# Substitutions in a minibinder for phosphopantetheine adenylyltransferase

The target is phosphopantetheine adenylyltransferase from *Prochlorococcus marinus*.

Target sequence: MKILYPGTFDPLTNGHIDLIERAEKIFGNLVVAVLENTSKTPTFNLQRRIIQIKNSLSHLPNIEVISYSGLTVDCANELKANLILRGLRAMSDFEYELQIAHTNKSLNNDIETIFLSTNTNYSFLSSSLVKEVAKFGGEINHMVPPSVERDLKEYFK

Starting binder: LNPPERTMDRVIEEVAKFAGDDYDVIFVFNQKRKLFYAVLIKPNLEAKVLEFDLNDSTGIPERVRRKFAEAPEIPFSNVDFLGLAFQ

All structures and binding effects described here are computed predictions, not measurements.

## Round 1

What happens with Phe29Glu, in the binder's first strand, where the phenylalanine rests against target Leu98?

Predicted affinity increases greatly, and this becomes the working design. Glu29 hydrogen-bonds to target His102. That polar pairing probably outweighs both the lost hydrophobic contact and the nearby negative charge of target Glu112.

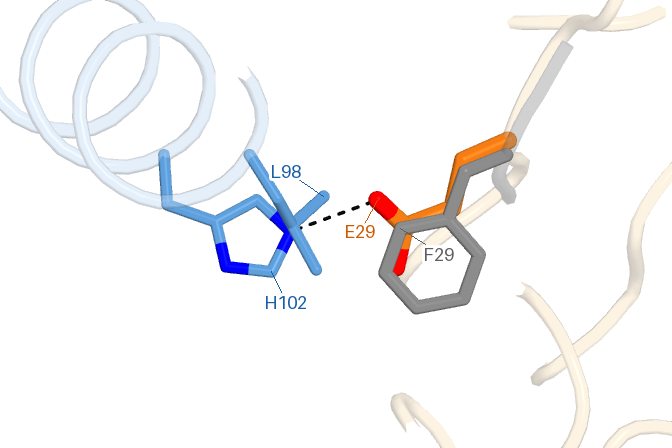
Phe29Glu, with the old side chain in gray, the new one in orange, and target Leu98 and His102 in blue. In every panel, a dashed line is a polar contact in that particular model; the text counts only contacts that most of the models share.

## Round 2

Binder Glu13, in the first helix, touches target Met91. How does Glu13Tyr fare?

It brings a large predicted loss and is dropped. The tyrosine only grazes Met91, while binder Leu1 and Glu5 lose their contacts with target Glu95 and Leu98. The bulky ring may shift how the helix sits.

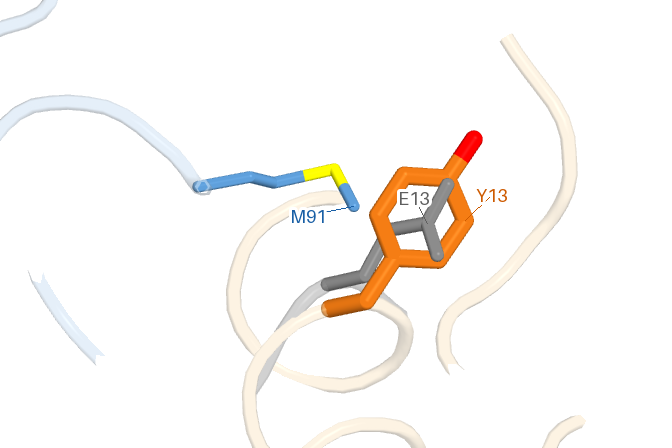
Glu13Tyr beside target Met91.

## Round 3

What does Ile41Glu do in the second strand, where the isoleucine meets target Ile26?

It is predicted to diminish binding sharply, so Ile41 stays. Glutamate hardly reaches target Ile26, and binder Pro43 loses its backbone hydrogen bond to target Lys25. A charge probably suits this hydrophobic patch poorly.

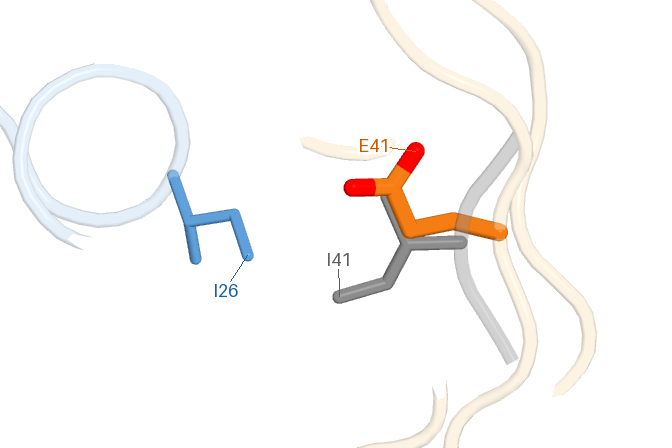
Ile41Glu beside target Ile26.

## Round 4

What if Glu13Lys reverses the binder's charge next to target Met91?

The predicted effect is negative, and Glu13 remains. Lysine still touches Met91, so that contact does not explain the result. As with tyrosine, binder Leu1 and Glu5 lose contacts, suggesting a disturbed helix.

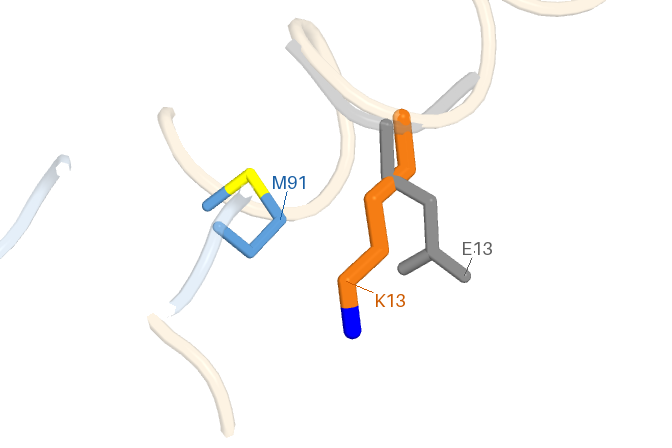
Glu13Lys with target Met91.

## Round 5

In the third helix, binder Phe86 lies against target Asp110, Ile111 and Glu112. What follows from Phe86Gln?

The substitution is predicted to boost binding and joins Glu29 in the working design. Gln86 hydrogen-bonds to target Glu112 and to the backbone of target Asn109. An amide likely fits this polar, acidic edge better than an aromatic ring.

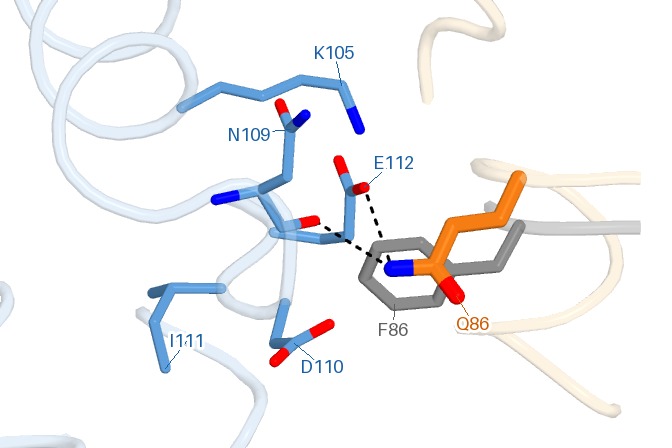
Phe86Gln among target Lys105, Asn109, Asp110, Ile111 and Glu112.

## Round 6

Does Glu51Lys matter, at a third-strand position with no lasting target contact?

Predicted affinity is essentially unchanged, and Glu51 is kept. Lysine finds no steady partner either, so the position is probably too remote for its charge to count.

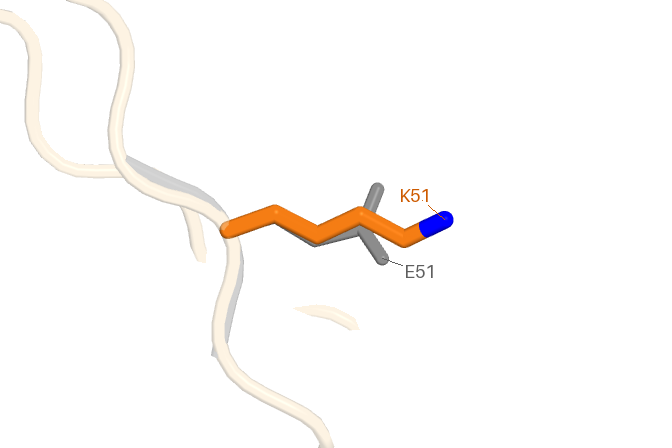
Glu51Lys, with no target residue near enough to draw.

## Round 7

Binder Ile26, in the first strand, nestles against target Phe27, Ile114 and Leu116. What comes of Ile26Tyr?

The predicted effect is neutral, leaving the working design as it is. Tyrosine keeps those partners and adds target Ile26 and Leu85. Contacts lost elsewhere, including binder Phe36 with target Phe94, may offset the wider reach.

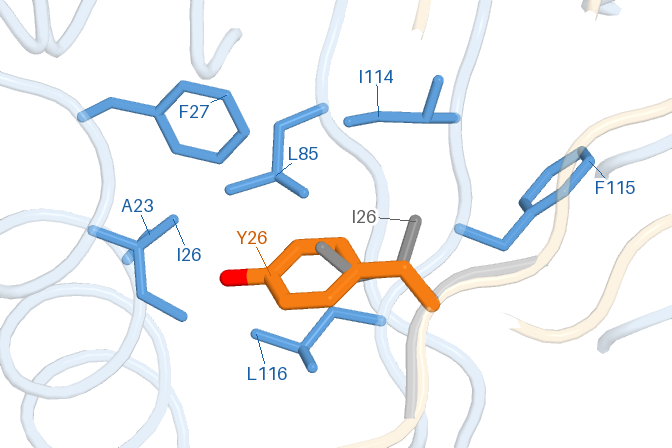
Binder Ile26Tyr amid target residues including Ile26, Phe27, Leu85, Ile114 and Leu116.

## Round 8

How does Ala85Arg play out in the third helix, where the alanine touches target Glu112?

It is expected to hurt binding badly and is set aside. Arginine forms a salt bridge with Glu112 and hydrogen-bonds to target Asn109, but also presses against the positive target Lys105. Repulsion and crowding may cost more than the new bonds return.

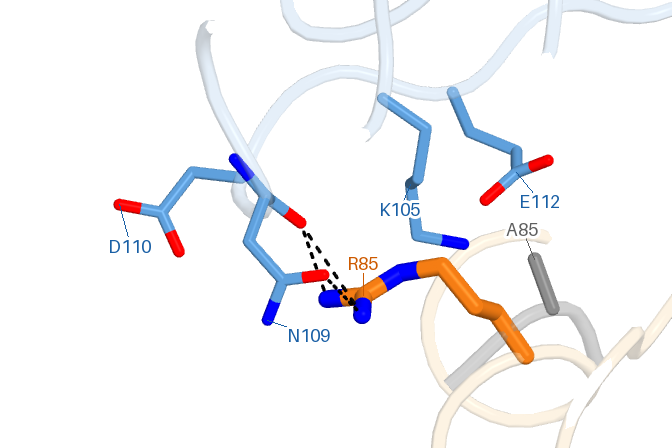
Ala85Arg with target Lys105, Asn109, Asp110 and Glu112.

## Round 9

The backbone of binder Val25, in the first strand, hydrogen-bonds to that of target Ser117. What is the effect of Val25Asn?

Predicted binding holds level, and Val25 stays. Asparagine preserves the bond, presumably because pairing between backbones depends little on this side chain.

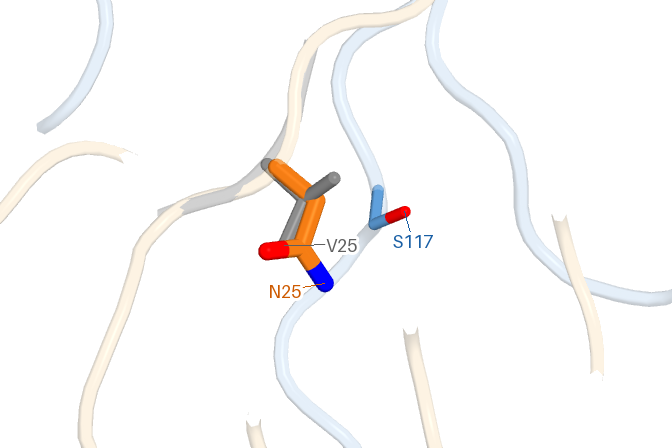
Val25Asn beside target Ser117.

## Round 10

What about Leu82Lys, where the third-helix leucine contacts target Asn82, Leu83 and Glu112?

Neither gain nor loss is predicted, so leucine is retained. Lysine still meets Asn82 but trades the other contacts for a hydrogen bond to the backbone of target Asp110, apparently an even exchange.

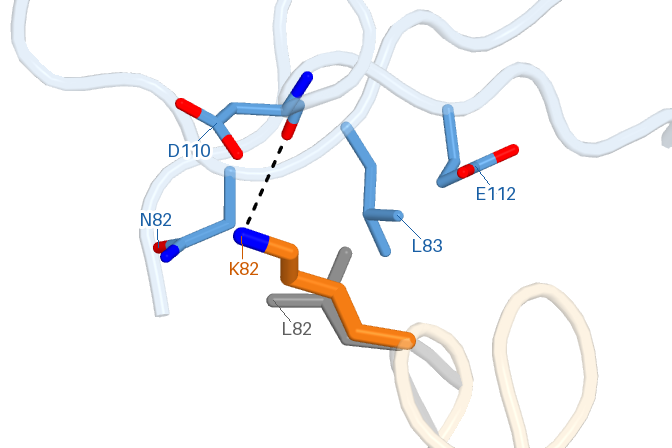
Leu82Lys with target Asn82, Leu83, Asp110 and Glu112.

## Round 11

Binder Phe76 reaches from a loop to target Ile26 and Phe27. Where does Phe76Val lead?

Predicted affinity barely moves, and the substitution is not adopted. Valine touches only target Ile26. Binder Ile26 now contacts that residue too, perhaps compensating for the missing ring.

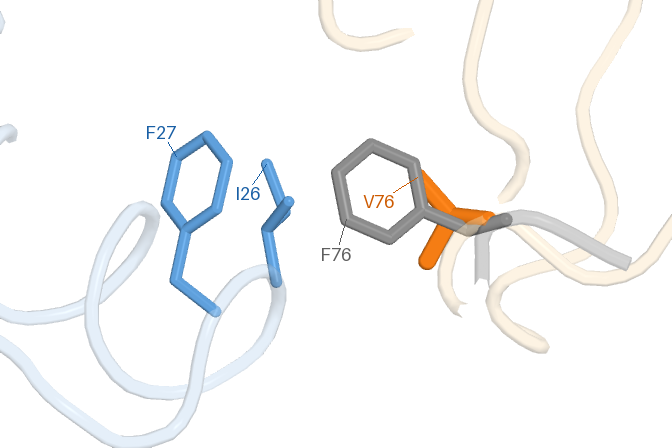
Phe76Val near target Ile26 and Phe27.

## Round 12

What happens when Glu13Gln removes the binder's charge beside target Met91?

The predicted effect is negligible, and Glu13 carries on. Glutamine only brushes Met91, so neither close contact nor negative charge seems essential. Given the tyrosine and lysine results, the position may prefer a glutamate-sized side chain without positive charge.

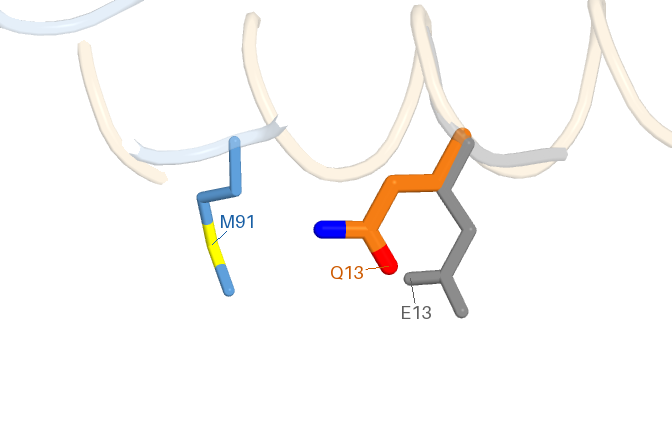
Glu13Gln next to target Met91.

## Round 13

Binder Asp9, in the first helix, skims target Met91 and Phe94. How does Asp9Lys compare?

It roughly ties the working design in predicted affinity and is not kept. The longer lysine rests against both residues, but these contacts seem to add little.

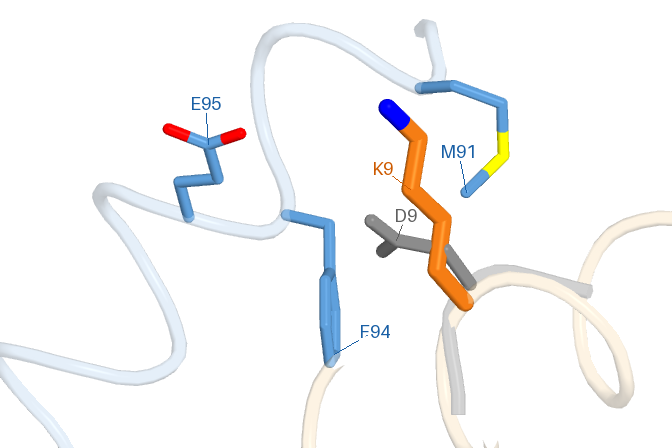
Asp9Lys with target Met91, Phe94 and Glu95.

## Round 14

What does Phe76Leu bring to the loop that touches target Ile26 and Phe27?

Binding is expected to stay about the same, and Phe76 remains. Like valine, leucine keeps target Ile26 and gives up Phe27, suggesting that the ring is dispensable.

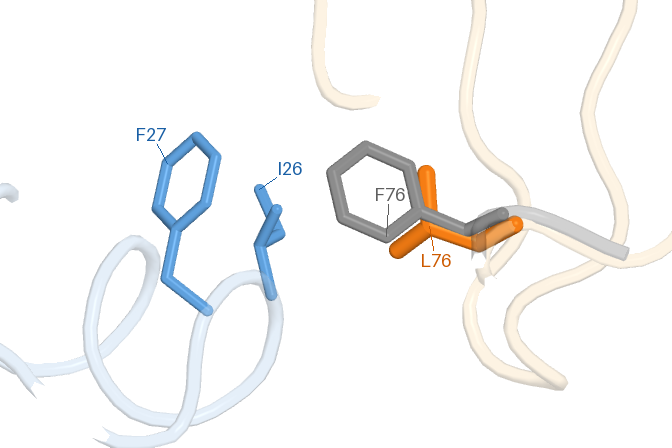
Phe76Leu near target Ile26 and Phe27.

## Round 15

How does Asp9Ile do, replacing the aspartate that scarcely reaches target Met91 and Phe94?

Predicted affinity shows no clear change, so Asp9 stays. Isoleucine settles against both residues, as lysine does. Closer packing from this position appears to matter little, whether the side chain is charged or hydrophobic.

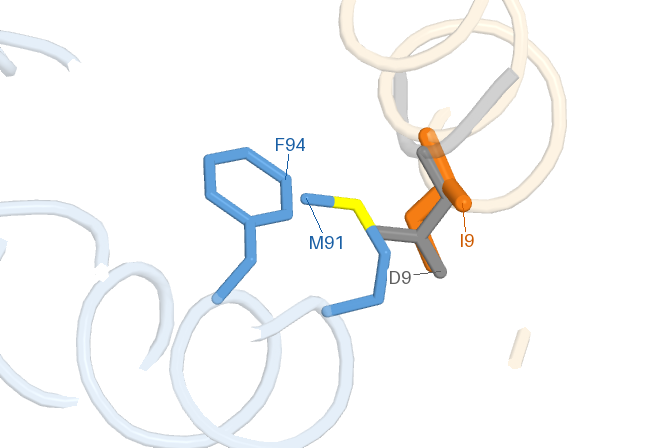
Asp9Ile with target Met91 and Phe94.

## The design and its target

The best design overall is Phe29Glu+Phe86Gln, with a large predicted gain over the start.

Final binder: LNPPERTMDRVIEEVAKFAGDDYDVIFVENQKRKLFYAVLIKPNLEAKVLEFDLNDSTGIPERVRRKFAEAPEIPFSNVDFLGLAQQ

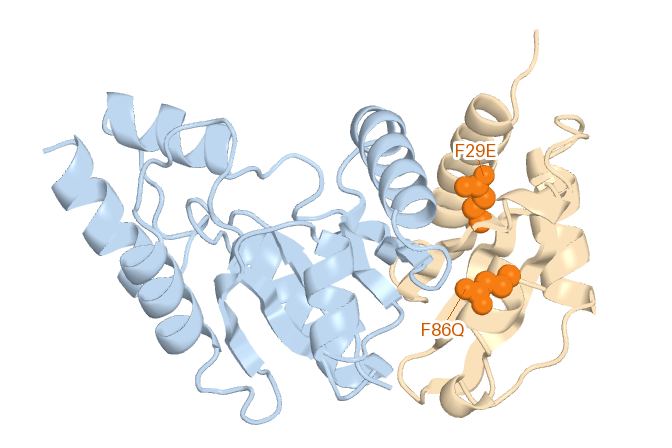
The final complex, with the target in pale blue, the binder in pale orange and the side chains of Phe29Glu+Phe86Gln as orange spheres.

The predictions favor a binder whose first strand pairs with the target backbone, joining binder Val25 and Phe27 to target Ser117 and Phe115. Hydrophobic side chains flank this pairing. On one side, binder Met8, Ile12 and Phe36 cover target Phe94. On the other, binder Ile26, Ile41, Phe76 and Phe81 cover the patch around target Ile26, Phe27 and Ile114. Binder position 26 tolerates tyrosine, and position 76 accepts smaller hydrophobic residues.

Where the target turns polar, the predictions favor hydrogen-bonding partners: glutamate at binder position 29 for target His102, and glutamine at 86 for target Asn109 and Glu112. They disfavor glutamate in place of the hydrophobic Ile41, arginine in place of the small Ala85, and tyrosine or lysine at binder position 13. Extra contacts alone, as at binder positions 9 and 26, are not enough to raise predicted affinity.